Side-chain chemistry of a minibinder against TsaE

How can a small helical protein hold on to a surface that is partly greasy and partly charged? That was the problem posed by this site on the bacterial tRNA threonylcarbamoyladenosine biosynthesis protein TsaE, where strands, helices and loops set nonpolar side chains among arginines and glutamates. Covering nonpolar surface releases ordered water, but covering a charge is costly unless it finds a partner.

The target sequence was: MYPDARAVASYRVDLEGLDALANTLIGIGGGVRVWLIFGEMGSGKTTLIKALCAALGVTDTVSSPSFSIVNEYPLGDEKVYHFDFYRIRSEQEAYDIGTEEYFYSGSYCFVEWPEKIPSLIPARHVAVSITAGDDDERTIAIAIHDGEAETRF

The starting binder, 69 residues long, was: SDFVLENAKEMLKVFASKKDLKKFLEIFFNFETKILFARSKREGTDKFSEETYKEYKKELDKFIKENLQ

The predicted pose of the binder on its target:
Amino acid sequence: MYPDARAVASYRVDLEGLDALANTLIGIGGGVRVWLIFGEMGSGKTTLIKALCAALGVTDTVSSPSFSIVNEYPLGDEKVYHFDFYRIRSEQEAYDIGTEEYFYSGSYCFVEWPEKIPSLIPARHVAVSITAGDDDERTIAIAIHDGEAETRF
Amino acid sequence: SDFVLENAKEMLKVFASKKDLKKFLEIFFNFETKILFARSKREGTDKFSEETYKEYKKELDKFIKENLQ
């Protein structure tokens, strides 16, 4: 077993099926709040994040952050944060905006381009990959990192 | 010890194809090991050294070549 991964699942859906899948993915996540969304440009990362936010009950229009690196959305008395690190030039920029404070806040954080900030990722996180296939097909894989064990892969 | 091979065989039961699993492993493993390496450096520990990373990568690449090509 991949030692720190607790739940591993893979799904094939079209983009229209992402809303229904998002409810399942939130359940699989088990309350883990920092979600790392991997995929190439155009694979559907922002669309998946919109679906995940909707599954949590966010009613605002969710879009990828512009110039601010992070957007926040109300969820009752809590917040949901959406990060996009595509434009950062260094991890220092992410550090300087207080990224770790968001990641340890207890709020859901959905992170596009997390590979730009490997040193800031908390041990406890969900990893999701979205891969475009032929036509409208996407492959969505999810793994949960509990953060309690030293990992040997 | 490192049983990447055994863990990846269990993952094959969950993925629809070897191609899907290969893509997942290439994206996920490479990044997650970089996280572990970066954390070890920040904490000043040798729990995940550069040599450990190289060993993990070598084992993964061998598994992919032998089982998922």

All structures and binding effects described here were computed, and only experiments could confirm them.

In the starting model, the binder's second helix made most of the contacts, with help from its first helix and the loop between them. Each round mutated the best design so far, called the reference, and was judged against it.

Round 1 introduced F29K/I35F, and the predicted effect was strongly negative. The binder's Phe29 had rested against target Phe153, and its Ile35 against target Ile121. The variant could not be placed reliably on the target. A charge in one nonpolar contact or extra bulk in the other could have been responsible, and neither mutation was kept.

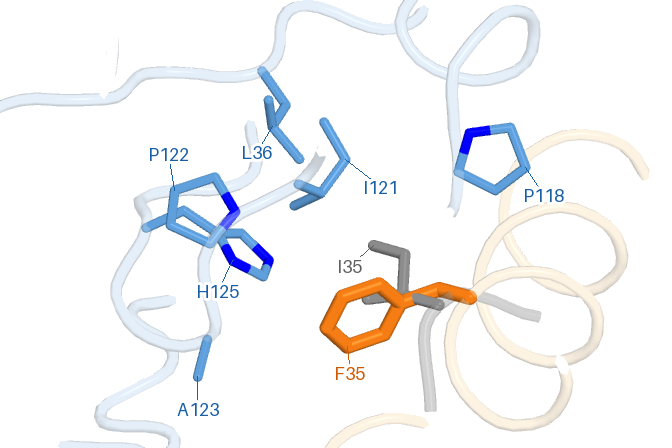
I35F near target Pro118, Ile121 and Ala123, with the old side chain in gray, the new one in orange and target residues in blue. Only one of the repeated predictions is pictured each time, with dashes for its possible hydrogen bonds; the description keeps to bonds found in a majority of the models.

In round 2, R39W/E55D was predicted to be harmful. Binder Arg39 had leaned on target Ala123, while Glu55, in the binder's third helix, had no lasting contact with TsaE. No dependable binding geometry emerged. A rigid indole may have fitted poorly where a flexible arginine lay, although aspartate also tends to weaken helices.

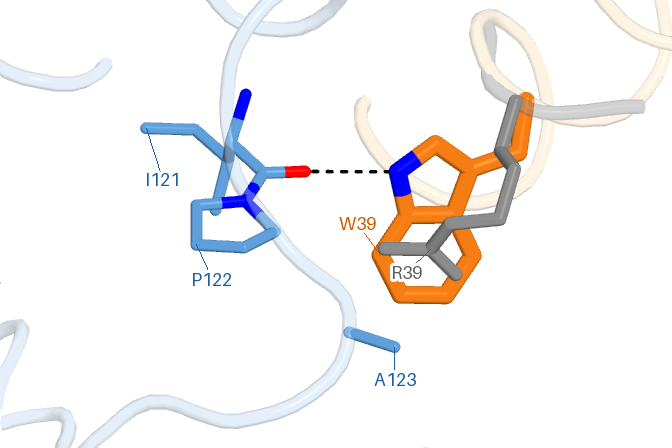
R39W beside target Ile121, Pro122 and Ala123.

Round 3 brought D20L/E32Q, which was predicted to be very harmful. The binder's Asp20 had formed a salt bridge with target Arg12, and its Glu32 had hydrogen-bonded to target His125 and His145. With both carboxylates gone, the binder's position became uncertain. Leucine cannot replace an ion pair, whereas glutamine can still hydrogen-bond, but this round could not separate their effects.

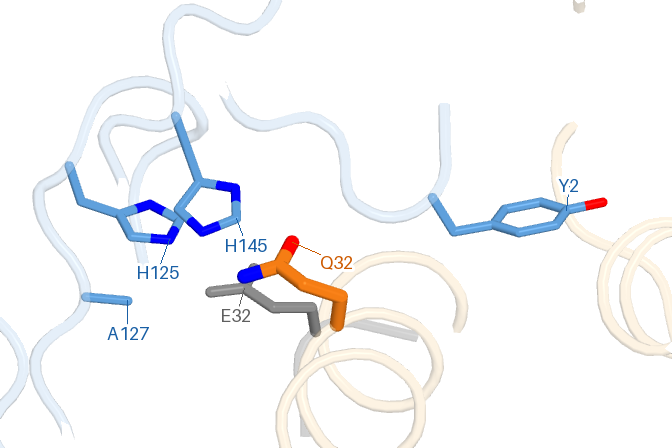
E32Q with target Tyr2, His125, Ala127 and His145.

For I27F/R42E, in round 4, the predicted effect was large and negative. Binder Ile27 had sat against target Phe38, and binder Arg42 had engaged target Glu100 and the backbone of Ser119. The model offered no trustworthy arrangement for the variant. Reversing the charge plausibly turned attraction to Glu100 into repulsion, and the larger ring at position 27 may have added crowding.

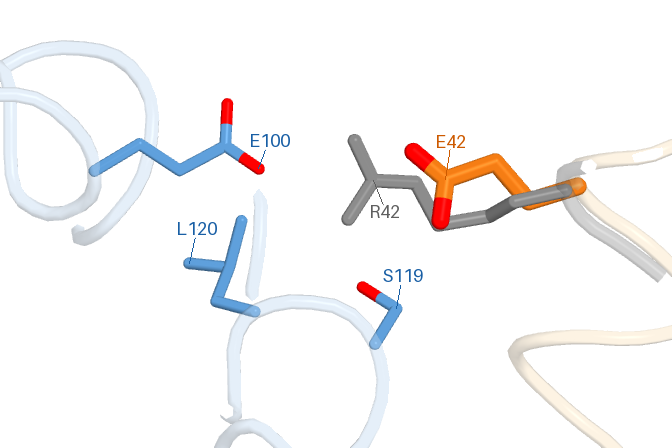
R42E near target Glu100, Ser119 and Leu120.

Round 5 tried K47H, which was predicted to be harmless but no help. Neither lysine nor histidine at this binder loop position kept contact with the target. Elsewhere, binder Val14 picked up target Val8, without evident benefit. The starting design remained the reference.

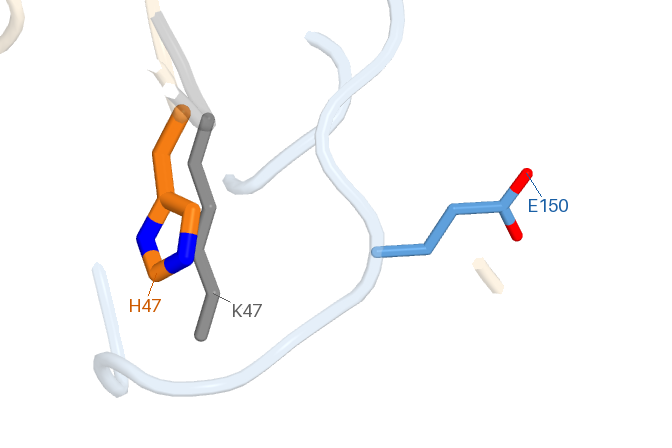
K47H shown with target Glu150.

F31H, in round 6, had an essentially neutral predicted effect. Binder Phe31 had nestled among target Leu36, Phe38, Pro114, Glu115 and Ile121, of which histidine retained only Phe38 and Glu115. Meanwhile, the binder's Phe3 reached target Pro3 and its Ile35 reached target Pro118. Those gains, and the flat ring that histidine preserved, may have offset the loss. The mutation was not adopted.

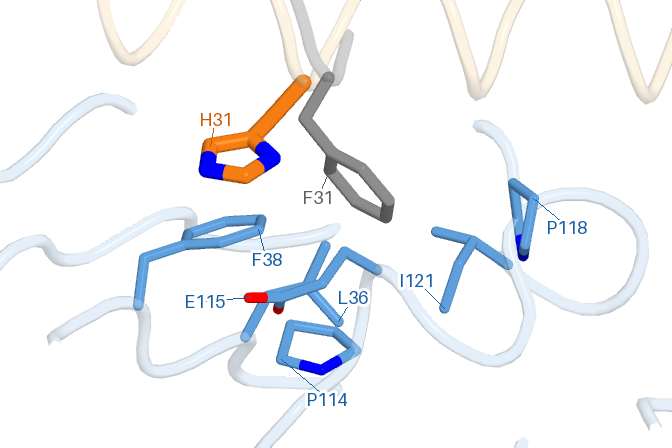
F31H among target Leu36, Phe38, Pro114, Glu115 and Ile121.

Round 7 tested V4W, and predicted binding stayed about level. In the binder's first helix, Val4 had touched target Phe153, whereas tryptophan lay against target Tyr2. Binder Phe29 also gained Tyr2, but binder Phe28 lost target His145, and binder Glu43 came close to the like charge of target Glu150. The changes seemed to cancel, and the reference stood.

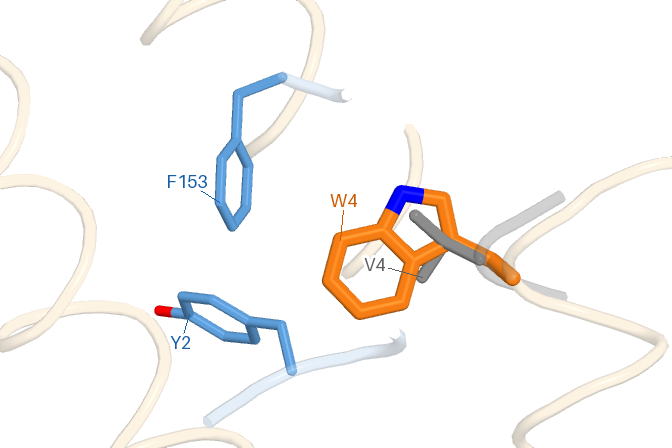
V4W with target Tyr2 and Phe153.

In round 8, F28M was predicted to be helpful. Phe28, in the binder's second helix, had covered target Ala127, Ala143 and His145, while methionine met target Tyr2 and Phe38 instead. Binder Lys34 and Ile35 both gained contact with target Pro118. A flexible, unbranched side chain may have let the helix settle more comfortably than a rigid ring did. There were losses too: binder Glu32 gave up its hydrogen bond to target His125 and its packing against His145, and binder Arg42 lost its salt bridge to target Glu100. The F28M design became the reference.

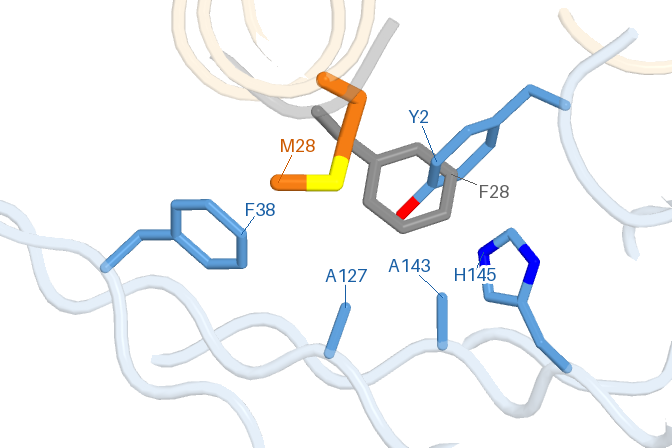
F28M among target Tyr2, Phe38, Ala127, Ala143 and His145.

Round 9 added M11T/D20Q, with a strongly negative predicted effect. Threonine at binder position 11 still touched target Val8, as methionine had. Glutamine at position 20 kept the hydrogen bond to target Thr139 but lost the salt bridge to Arg12. The binder shifted, its Ser17 also let go of Arg12, and its Ile27 left target Phe38. Restored contacts at binder Glu32 and Arg42 did not make up the difference. Together with round 3, this suggested that Arg12 needed a negative partner, though Asp20 was never changed alone.

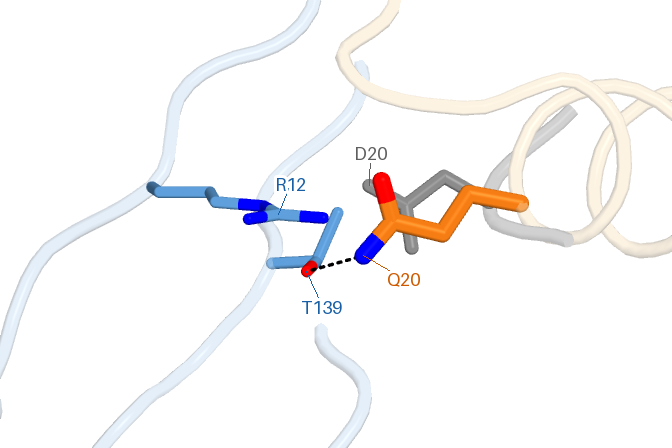
D20Q beside target Arg12 and Thr139.

The round 10 mutation, F3D, was predicted to be harmful. Phe3, in the binder's first helix, had lain against target Arg152, while aspartate only grazed target Tyr2, Arg152 and Phe153. An acid near an arginine might look attractive, but no salt bridge appeared. The broad surface of the ring was probably worth more here than a charge.

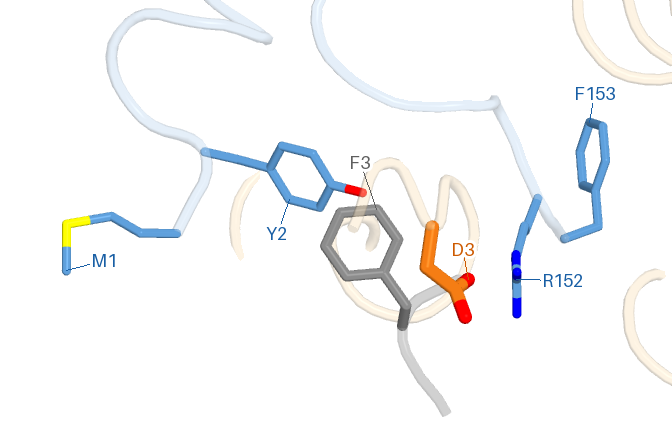
F3D near target Met1, Tyr2, Arg152 and Phe153.

Round 11 combined I27V/L36V, and the predicted effect was sharply negative. The shorter side chain at binder position 27 scarcely reached target Phe38, and position 36 lost its faint contact with target Phe153. Binder Phe31 also came away from target Ile121, and binder Lys34 from target Pro118, although polar links at binder Glu32 and Arg42 returned. Thinner nonpolar packing along the helix was a likely cause.

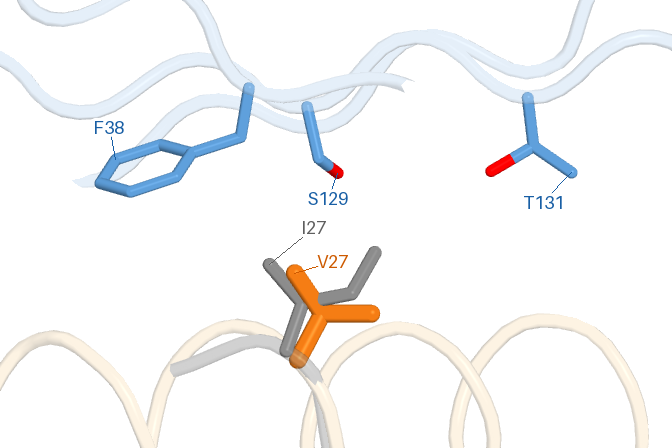
I27V with target Phe38, Ser129 and Thr131.

M11H/F24V, in round 12, was predicted to be very harmful. Binder Met11 had covered target Val8, and binder Phe24 target Ala141, both on the target's strands. The variant found no well-defined position. Valine may have been too short to reach a small alanine, and histidine too polar to face Val8. The reference still carried only F28M.

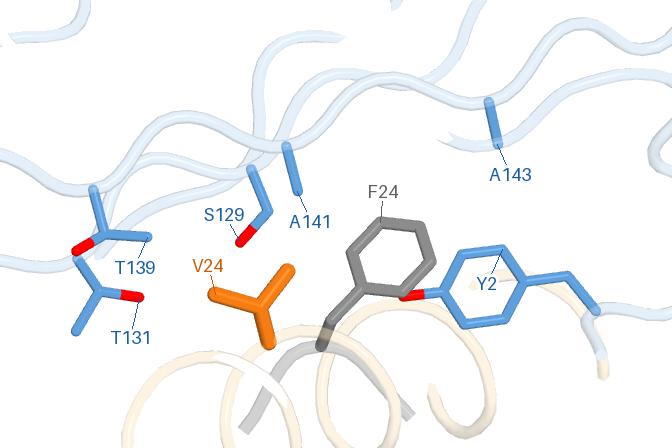
F24V near target Ser129, Thr131, Ala141 and Ala143.

Round 13 introduced D2L, and its predicted effect was positive. Asp2, near the binder's amino terminus, had made no persistent contact, and leucine merely brushed target Thr151, which explained little by itself. However, the binder shifted so that its Phe3 lay against target Val8, Ala143 and His145, while its Met28 left target Tyr2 and its Tyr56 eased off target Phe153. The benefit may therefore have been indirect, through better seating of the neighboring ring. D2L joined F28M in the reference.

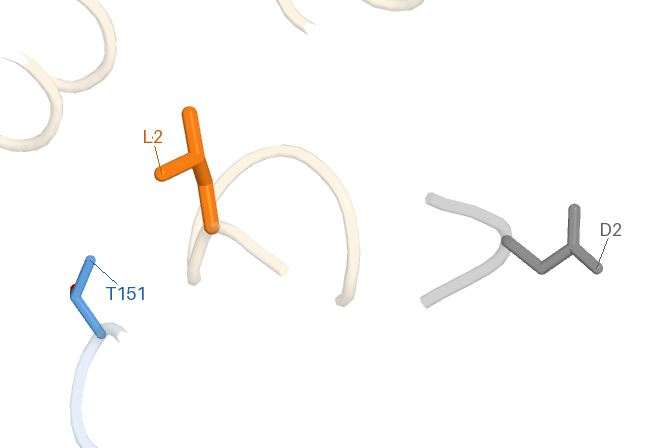
D2L near target Thr151, with the old binder laid onto the new pose.

In round 14, I35V/L36G was predicted to be helpful. Valine at binder position 35 kept isoleucine's contacts with target Pro118 and Ile121. Binder Leu36 had by now been resting on target Thr151 and Phe153, and glycine left only a glancing touch with Phe153. Around them, binder Lys34 and Arg39 gained hydrogen bonds to the target backbone at Glu115 and Ile121, respectively, and binder Arg42 regained its salt bridge with target Glu100. Less bulk perhaps let these polar groups reach their partners, despite glycine's usual cost to a helix. Both mutations were carried forward, with the credit undivided.

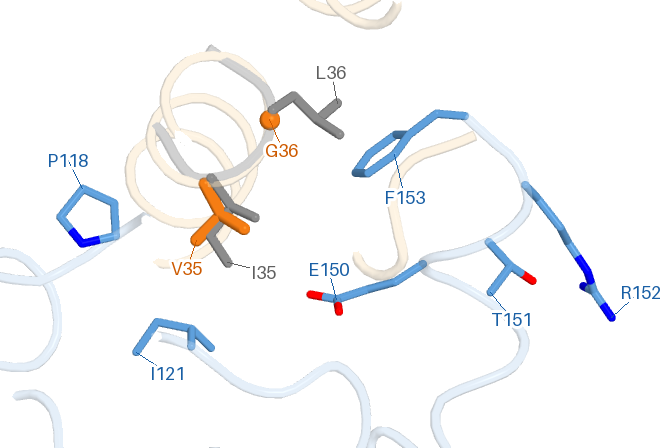
I35V/L36G with target Pro118, Ile121, Thr151 and Phe153.

R42L followed in round 15, with a large negative predicted effect. Binder Arg42 had paired with target Glu100 and hydrogen-bonded to the backbone of Ser119, whereas leucine held on to nothing. The binder moved, losing the salt bridge from its Lys23 to target Glu40, the contact of its Met28 with target Phe38, and the hydrogen bond from its Lys34 to target Glu115. This lone mutation suggested that arginine anchored that end of the helix. Since round 8 had improved without the Glu100 bridge, the arginine's value probably included its reach to Ser119.

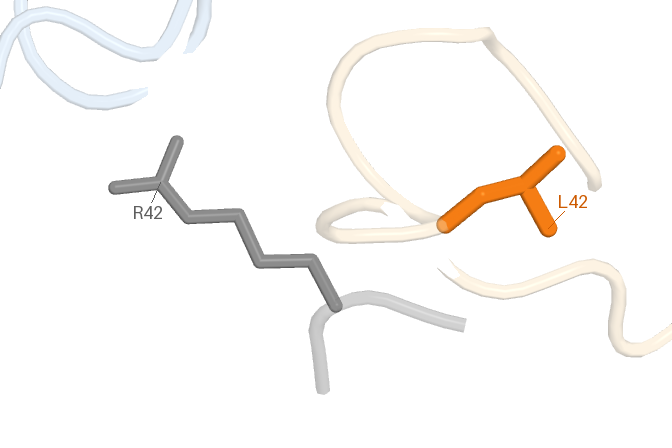
R42L, with the old binder laid onto the new pose and no target residue near enough to draw.

Round 16 tried E6M/F15I, a pair predicted to be harmful. In the binder's loop, Phe15 had lain across target Val8, Ser10 and Ala141. The variant docked differently, with Ile15 against target Ala127, Val128, Ala141, Ile142 and Ala143 and its backbone hydrogen-bonded to His145. Binder position 6 traded a marginal contact with target Ala149 for one with Thr131. The aromatic ring may have helped hold the original alignment on the strands, though the methionine could also have contributed to the move.

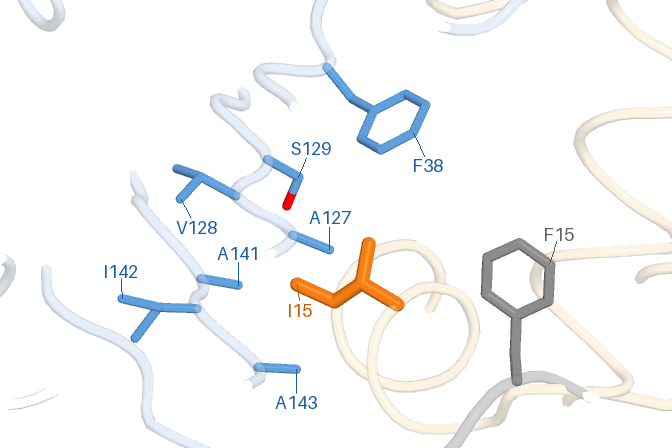
F15I near target Ala127, Val128, Ala141, Ile142 and Ala143, with the old binder laid onto the new pose.

With N7S/Y56F, in round 17, the predicted effect was about neutral. Binder Asn7 and Tyr56 had only skimmed target Arg6 and Phe153, respectively, and their replacements made no stable contact. The binder's Phe24 gained target Ala143 and its Lys34 gained target Pro118, while its Phe3 lost target Val8 and its Met28 lost target Phe38. These exchanges apparently balanced, and the reference was retained.

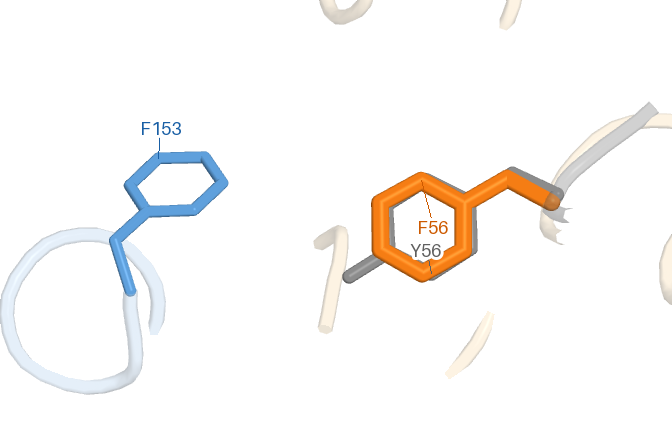
Y56F shown with target Phe153.

The best design overall was the one from round 14, carrying D2L/F28M/I35V/L36G. It was predicted to be far better than the start, and its interface was modelled with confidence.

Its sequence was: SLFVLENAKEMLKVFASKKDLKKFLEIMFNFETKVGFARSKREGTDKFSEETYKEYKKELDKFIKENLQ

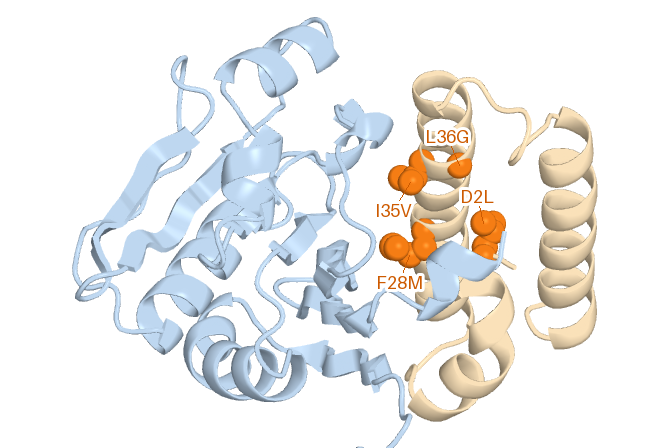
The whole final complex, with the target in pale blue, the binder in pale orange and the side chains that differ from the start as orange spheres.

What, then, did this target want? The predictions favored a nonpolar center, with binder Phe3, Met11, Phe15 and Phe24 covering the target strands around Val8, Ala141 and Ala143, and binder Ile27, Met28 and Phe31 gathered on target Phe38. Single mutations supported phenylalanine over aspartate at binder position 3, leucine over aspartate at 2 and flexible methionine over phenylalanine at 28, while 31 tolerated histidine. Valine at 35 and glycine at 36 were favored as a pair.

Around that center, the predictions favored complementary charges: binder Arg42 facing target Glu100 and the Ser119 backbone, and binder Asp20 facing target Arg12. They argued against removing either charge, resizing binder Ile27, shrinking the rings at 15 and 24, making 11 or 29 polar, or putting bulky aromatics at 35 and 39. Of those warnings, only the one for Arg42 rested on an isolated mutation, so the others remained inferences from paired changes.